User: How does a small helical binder cover a greasy patch while accommodating the charged and polar groups around it? This site is largely a helical stretch of leucines, valine and tryptophan, interspersed with histidines and basic residues. The target is an Atopomonas protein of the polyketide cyclase / dehydrase and lipid transport family, possibly a single domain of it.

Target: MPCPEGFIRIHSQAEIACSPAELFHYVTTPARWKEWHHSSLRTGPGAEQPLGVGARFEEDIRAGAVNAHLHWHVDHVQPEQCWIARADGTLGIELTLRYDFTNAPNGVLFQRTLDYRSRHPLLHWLHRLVLRHKVEKESAQALRELQKQIAQGMHR

Starting 63-residue minibinder: SEWERGARAYRASSPERKRELRRQFEGFKVVAREIADDEDVSEEDREEARRMLRNLHELEAED

Here is the predicted structure of the unmutated complex.
């Protein structure tokens, strides 16, 4: 899927040693994102189970030292294959988050694609030049933590 | 340039909006300082982070 024009794309992937059903259940439950993605601080009510198309929830994030409040909705779900959510938030932030799940020899190839921008041109300039690096590091870190959580059975 | 467009948008903002933007700037400055000192980041990107810090400082000083 091509990155929309004017958006910054952050892509991360990792092979995760669990069934597609277990991984899908875990990562599509946004109230649990903070357990493996530390930029996610908290979610509002209604995010304590796997979310399907049309579900809405709020989230507070901190990327580096930059805070945002997001309003999410789930746009597309193919069970155990694909999950797409979109958000808007603080000072014109727009995001699309895509999860892809592919069978792999020792589990699931999990791919996480984040496309984002700020509608405010100064903030978008700051995101593109600086915050992108932090988000890239935090996204890669998140997938390593996800592997660890799964290996320790903490996802259950 | 993107910077020039962003600076114009900031200058045209209400005092309330400028206060909101300045709070966000503080977070970006923290990240930019981290990048500027990070040996794992390319010199080109570190220099860009230093330029961003200078540009924001100059914009804020215009009050």
């Amino acid at each position: 899927m091509p990155c929309p024009e004017g958006f910054i794309r952050i892509h991360s992937q990792a092979e995760i040693a669990c069934s597609p059903a277990e991984l899908f259940h875990y990562v599509t439950t946004p109230a649990r994102w903070k357990e493996w993605h530390h930029s996610s601080l908290r979610t509002g009510p209604g995010a304590e189970q796997p979310l399907g198309v049309g579900a809405r929830f709020e989230e507070d994030i901190r990327a580096g030292a930059v805070n945002a409040h997001l309003h999410w909705h789930v746009d597309h779900v193919q069970p155990e294959q694909c999950w797409i959510a979109r958000a808007d938030g603080t000072l014109g932030i727009e995001l699309t988050l895509r999860y892809d799940f592919t069978n792999a020899p020792n589990g699931v190839l999990f791919q996480r694609t984040l496309d984002y921008r700020s509608r405010h041109p100064l903030l978008h300039w700051l995101h593109r030049l600086v915050l992108r690096h932090k988000v890239e590091k935090e996204s890669a870190q998140a997938l390593r933590e996800l592997q660890k959580q799964i290996a320790q059975g903490m996802h259950r | 340039s993107e910077w020039e467009r962003g600076a114009r948008a900031y200058r045209a903002s209400s005092p309330e909006r400028k206060r909101e933007l300045r709070r966000q700037f503080e977070g970006f400055k923290v990240v930019a300082r981290e990048i500027a000192d990070d040996e794992d980041v390319s010199e080109e990107d570190r220099e860009e982070a230093r330029r961003m810090l200078r540009n924001l400082h100059e914009l804020e000083a215009e009050d």

Expert: It has to bury nonpolar surface without crowding it or leaving polar groups unpaired. Every gain, loss or lack of change described here is computed rather than measured, as is every structure. Each variant is built on the current lead, initially the starting design.

User: Binder E34 forms a salt bridge with target K134, and binder M52 rests against target W125, L126 and V130. Is this binder improved by E34→W + M52→Y?

Expert: It appears not; predicted binding worsens. No reliable bound arrangement emerges. Losing the charge pair or crowding the target helix could be responsible, but the two mutations can't be separated.

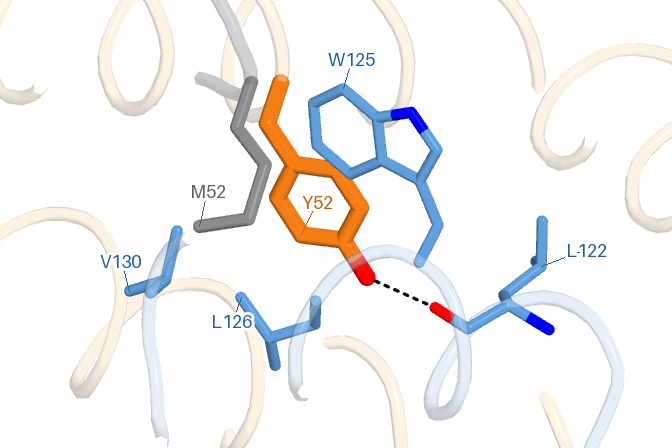
M52→Y beside target L122, W125, L126 and V130, with the old side chain gray, the new one orange and target residues blue. Only one of the repeated predictions is pictured each time, with dashes for its possible hydrogen bonds; the text follows the consensus of the predictions, so the two can differ.

User: Binder G6 grazes target P121 and L122, while binder Q24 hydrogen-bonds to the target's N67 backbone and touches its L91. Is binding impaired by G6→Y + Q24→R?

Expert: Yes, it is predicted to be impaired, and the binder's placement becomes uncertain. Tyrosine may not fit where glycine sits, or arginine may disrupt the backbone hydrogen bond.

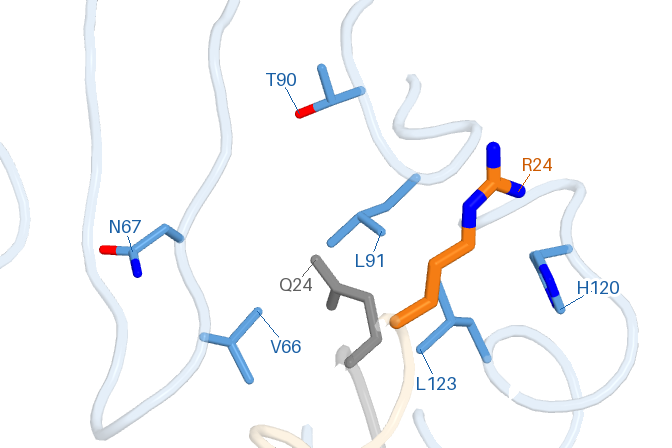
Q24→R with target V66, N67, T90, L91, H120 and L123.

User: In the binder's second helix, L21 meets target H120 and L123, and V31 meets target V130 and L131. Should L21→P + V31→A go into affinity maturation?

Expert: No; the pair is expected to undermine binding. The complex can't be modelled with confidence. Proline tends to break helices and alanine covers less surface, so either could be at fault.

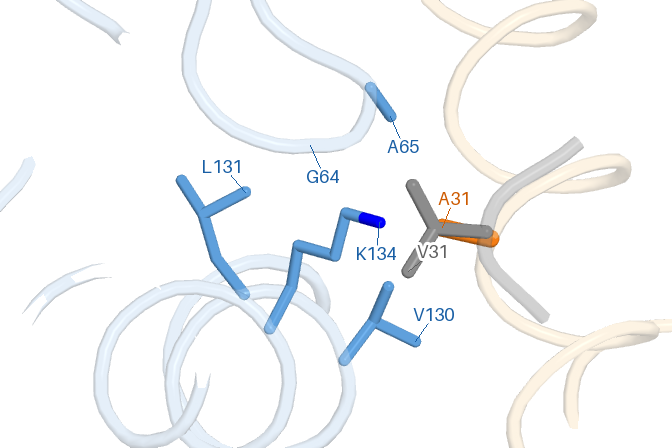
V31→A near target A65, V130, L131 and K134.

User: Binder V41 sits in a loop, without lasting target contact. Does V41→A weaken or strengthen binding?

Expert: Neither; predicted binding is steady, and the mutation isn't kept. Alanine also stays clear of the target, which probably explains the tolerance.

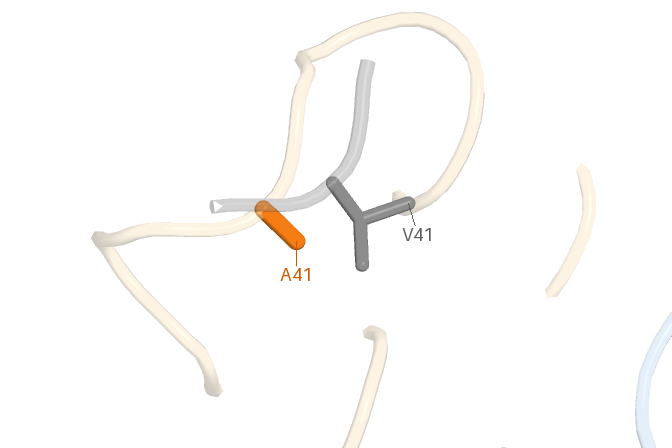
V41→A, with no target residue near enough to draw.

User: Binder F28 nestles among target V66, L126, H127 and L131. Is F28→W a gain, a loss or neutral for binding?

Expert: A predicted loss, with no dependable docking geometry. Tryptophan's double ring is plausibly too large for this space between the target's strand and helix.

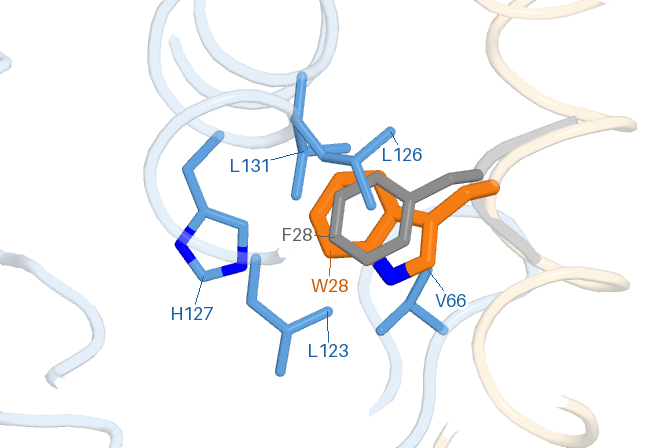
F28→W among target V66, L123, L126, H127 and L131.

User: Binder E2 touches target W125 and pairs with target R128; binder Y10 lies against target L122. Is the binder improved by E2→K + Y10→H?

Expert: It appears not; computed binding hardly changes, so the starting design stays. K2 loses the salt bridge but still touches target W125, and H10 still meets target L122. This suggests that the bridge is dispensable and that another ring can serve at position 10.

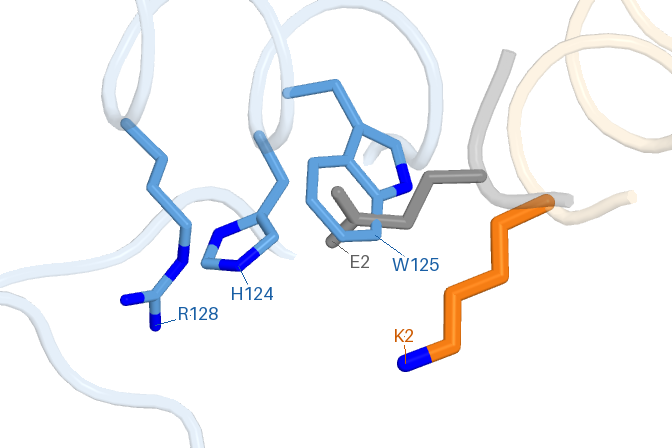
E2→K beside target H124, W125 and R128.

User: Binder F28 and V31 both contact target L131, within a patch that includes its V66, L126 and V130. Is binding impaired by F28→H + V31→I?

Expert: Not at all; predicted binding is enhanced, and this becomes the current lead. H28 touches target V66, L126, H127 and V130, while I31 touches target V130 and K134. Neither retains target L131, and binder M52 loses target L126 and V130. A smaller ring beside a larger aliphatic group may fit better, though neither mutation can be credited alone.

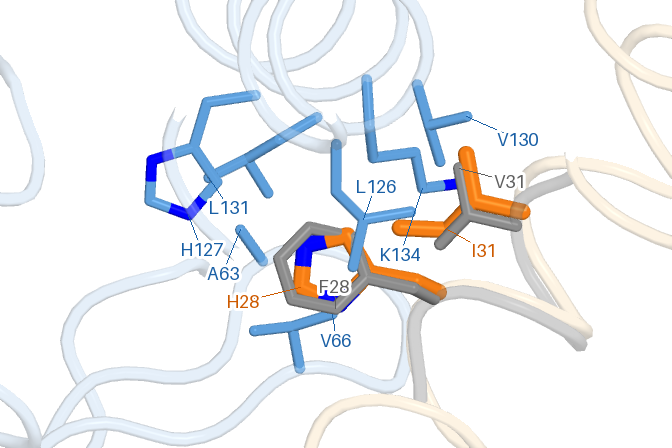
F28→H + V31→I with target V66, L126, H127, V130, L131 and K134.

User: Binder R5 only brushes target P121, and binder H28 sits between target V66 and the helix carrying V130. Should R5→M + H28→I go into affinity maturation?

Expert: No; they seem to undermine modelled binding, leaving no trustworthy placement. Branched isoleucine may fit poorly where a flat ring is accepted, although R5→M could also contribute.

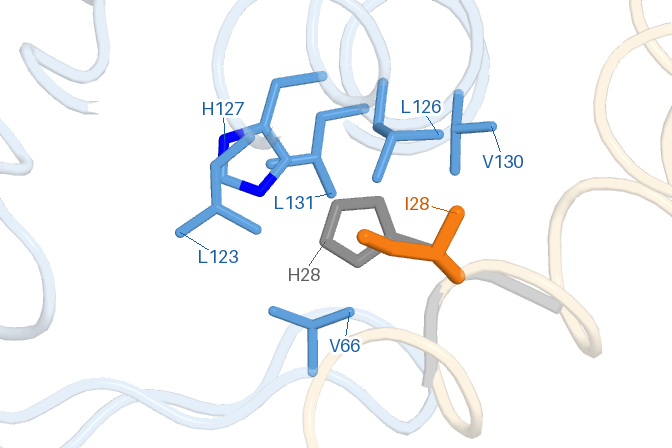
H28→I among target V66, L123, L126, H127, V130 and L131.

User: Y10, in the binder's first helix, leans on target L122. Does Y10→R weaken or strengthen binding?

Expert: It weakens predicted binding. R10 still reaches target L122, and binder E2 gains a hydrogen bond to target H124, but binder A9 loses target P121. A flexible, charged side chain probably covers leucine less well than a ring.

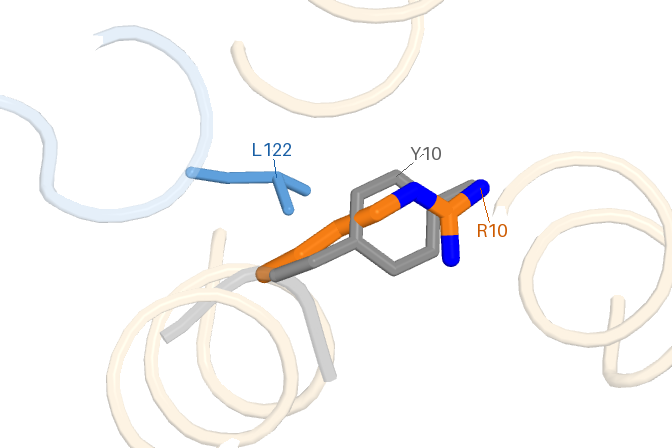
Y10→R beside target L122.

User: Binder R5 skims target P121, next to where binder Y10 meets target L122. How would you label R5→Y + Y10→L: gain, loss or neutral?

Expert: Loss, by prediction. Y5 settles against target P121 and L10 keeps target L122, so the contacts don't explain it. Removing the ring at position 10 is one possible cause.

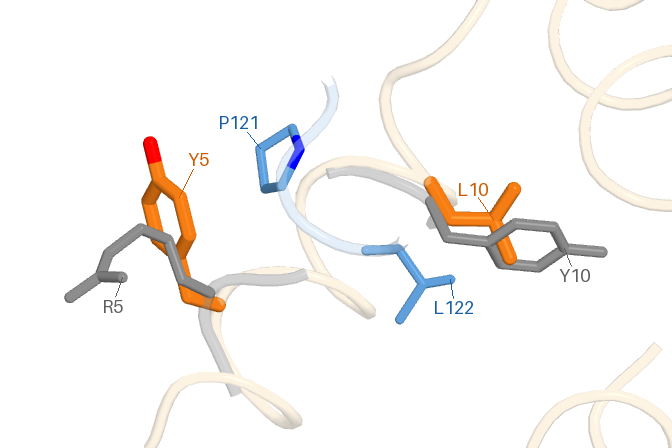
R5→Y + Y10→L with target P121 and L122.

User: Binder loop residue S13 scarcely reaches target H120. Is the binder improved by S13→E?

Expert: It appears so; predicted binding improves, and E13 joins the current lead. It hydrogen-bonds to target H120, while binder Q24 loses contact with target L123. Glutamate's extra length likely brings an acceptor within reach of the histidine.

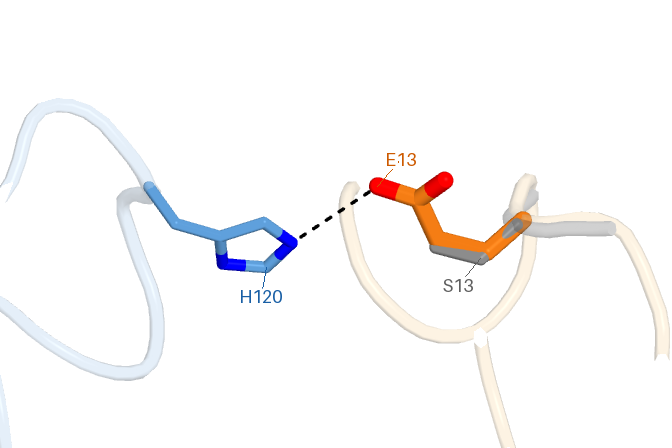
S13→E beside target H120.

User: Binder A9 sits against target P121. Is binding impaired by A9→S?

Expert: Yes, modelled binding is impaired. Serine keeps the contact, so the cost may be chemical: its hydroxyl gains little from a nonpolar proline ring, and it supports a helix less well than alanine.

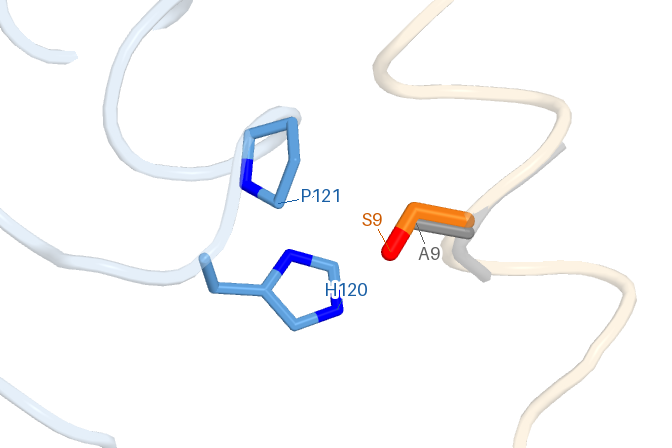
A9→S beside target H120 and P121.

User: L59, in the binder's third helix, makes glancing contact with target L122. Should L59→N go into affinity maturation?

Expert: No; it is expected to undermine binding. N59 has no persistent target contact, although binder A32 picks up target V130. Leucine may shelter the edge of the interface or stabilize the binder's own fold in a way polar asparagine cannot.

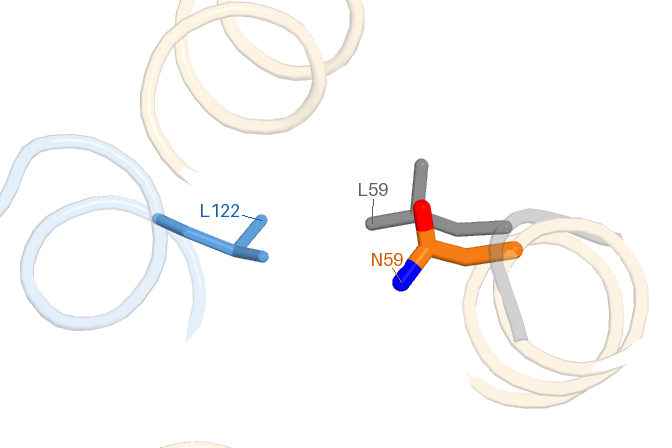
L59→N near target L122.

User: Binder W3 contacts target L122 and W125, and binder V30 contacts target A65. Does W3→Y + V30→Y weaken or strengthen binding?

Expert: It strengthens computed binding, and both mutations enter the current lead. Each tyrosine keeps its predecessor's partners. Binder A32 gains target V130, but that also happens with L59→N, so it explains little. The rings may simply fit better; which one matters is unresolved.

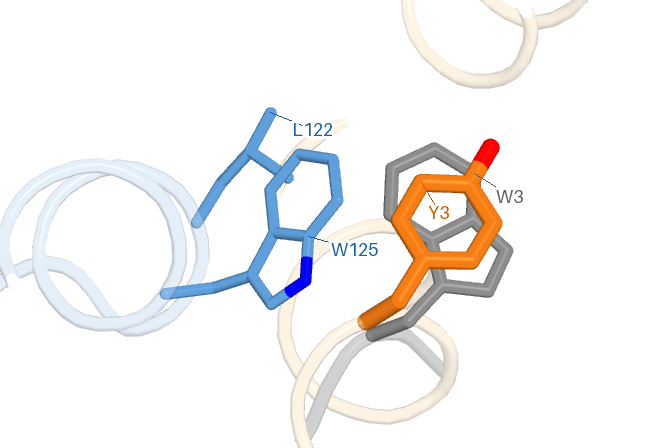
W3→Y beside target L122 and W125.

User: Binder E39 lies in a loop with no stable partner on the target. Is E39→P a gain, a loss or neutral?

Expert: Neutral in the predictions, and it isn't carried forward. Proline finds no partner either, and the loop presumably tolerates its rigidity.

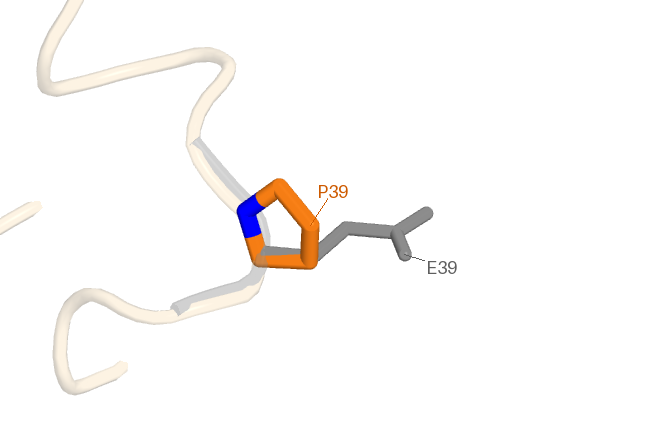
E39→P, with no target residue close enough to show.

User: In the current lead, which now carries Y3, E13 and Y30, binder Y10 still touches target L122. Is this version improved by Y10→R?

Expert: It appears not; predicted binding worsens greatly. This time no convincing bound arrangement remains. Arginine again seems a poor partner for leucine, though the contacts don't reveal why the penalty is larger here.

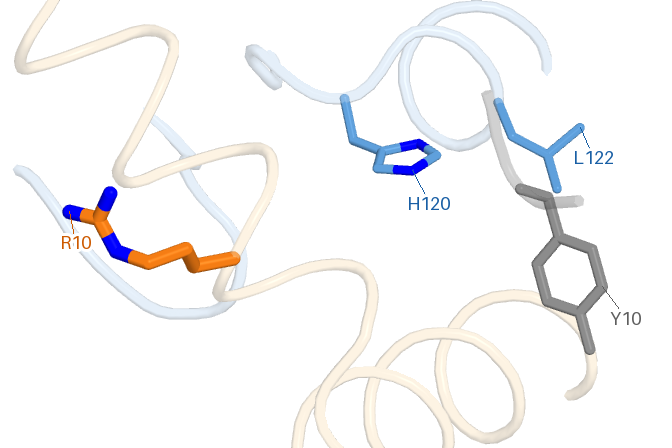
Y10→R laid onto the earlier design's pose, with target H120 and L122.

User: Binder E2 engages target W125 and R128, and binder Q24 engages the target's L91 and N67 backbone. Is binding impaired by E2→L + Q24→M?

Expert: No, predicted binding is preserved, and the current lead stands. L2 touches target H124 and W125, M24 touches target L91 and L123, and binder H28 hydrogen-bonds to target H127. These may offset the lost salt bridge and backbone hydrogen bond.

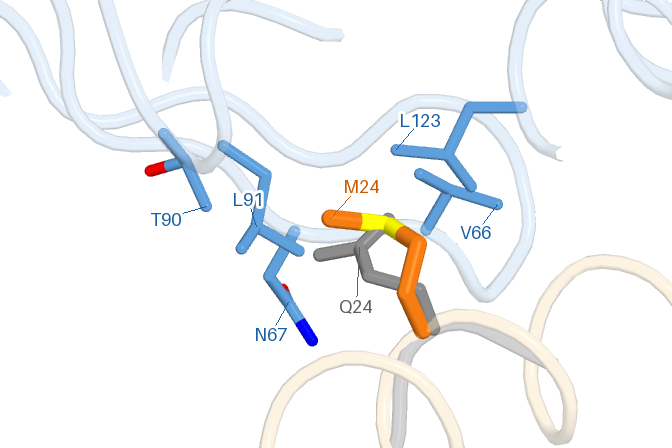
Q24→M with target V66, N67, T90, L91 and L123.

User: Binder M52 now lies against target W125 and L129. Should M52→V go into affinity maturation?

Expert: Yes; it is predicted to boost binding and is kept. V52 retains both partners and adds target V130. Binder Q24 regains target L123, while binder H28 and D45 lose target H127 and L129, respectively. A compact side chain may seat more snugly here, consistent with the loss in the paired variant carrying tyrosine.

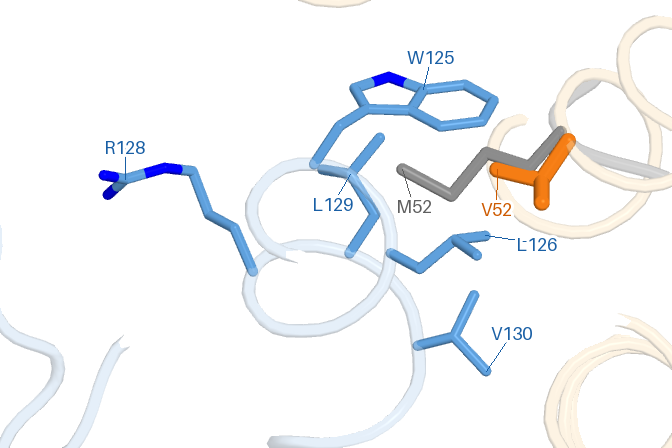
M52→V beside target W125, L126, R128, L129 and V130.

User: Which design comes out best overall?

Expert: The one carrying W3→Y + S13→E + F28→H + V30→Y + V31→I + M52→V. It is predicted to bind far better than the start, with a confidently modelled interface.

Final sequence: SEYERGARAYRAESPERKRELRRQFEGHKYIAREIADDEDVSEEDREEARRVLRNLHELEAED

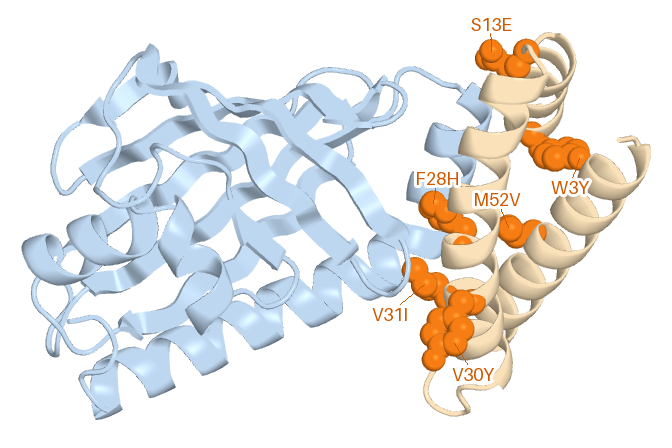
The final complex, with the target pale blue, the binder pale orange and side chains that differ from the start as orange spheres.

User: What does this target want from a binder?

Expert: The predictions favor closely fitted coverage of the target's helical stretch from P121 to V130. The binder's second helix supplies much of it through L21, F25, H28, I31, A32 and I35, supported by Y3, A9 and Y10 in the first helix and V52 and L56 in the third.

On the binder, they favor a modest ring at 28, best as histidine paired with isoleucine at 31, along with alanine at 9, a ring at 10, compact valine at 52 and leucine at 59. Tyrosines at 3 and 30 are favored as a pair. At the rim, glutamate at 13 suits target H120. Binder E34 and D38 pair with target K134 and K137, though their individual worth is untested, while the polar contacts at binder positions 2 and 24 look replaceable.

The predictions argue against arginine at 10, serine at 9, tryptophan at 28 and asparagine at 59. With less certainty, because each comes paired with another mutation, they also discourage proline at 21, isoleucine at 28, alanine at 31 and bulky rings at 6 or 52.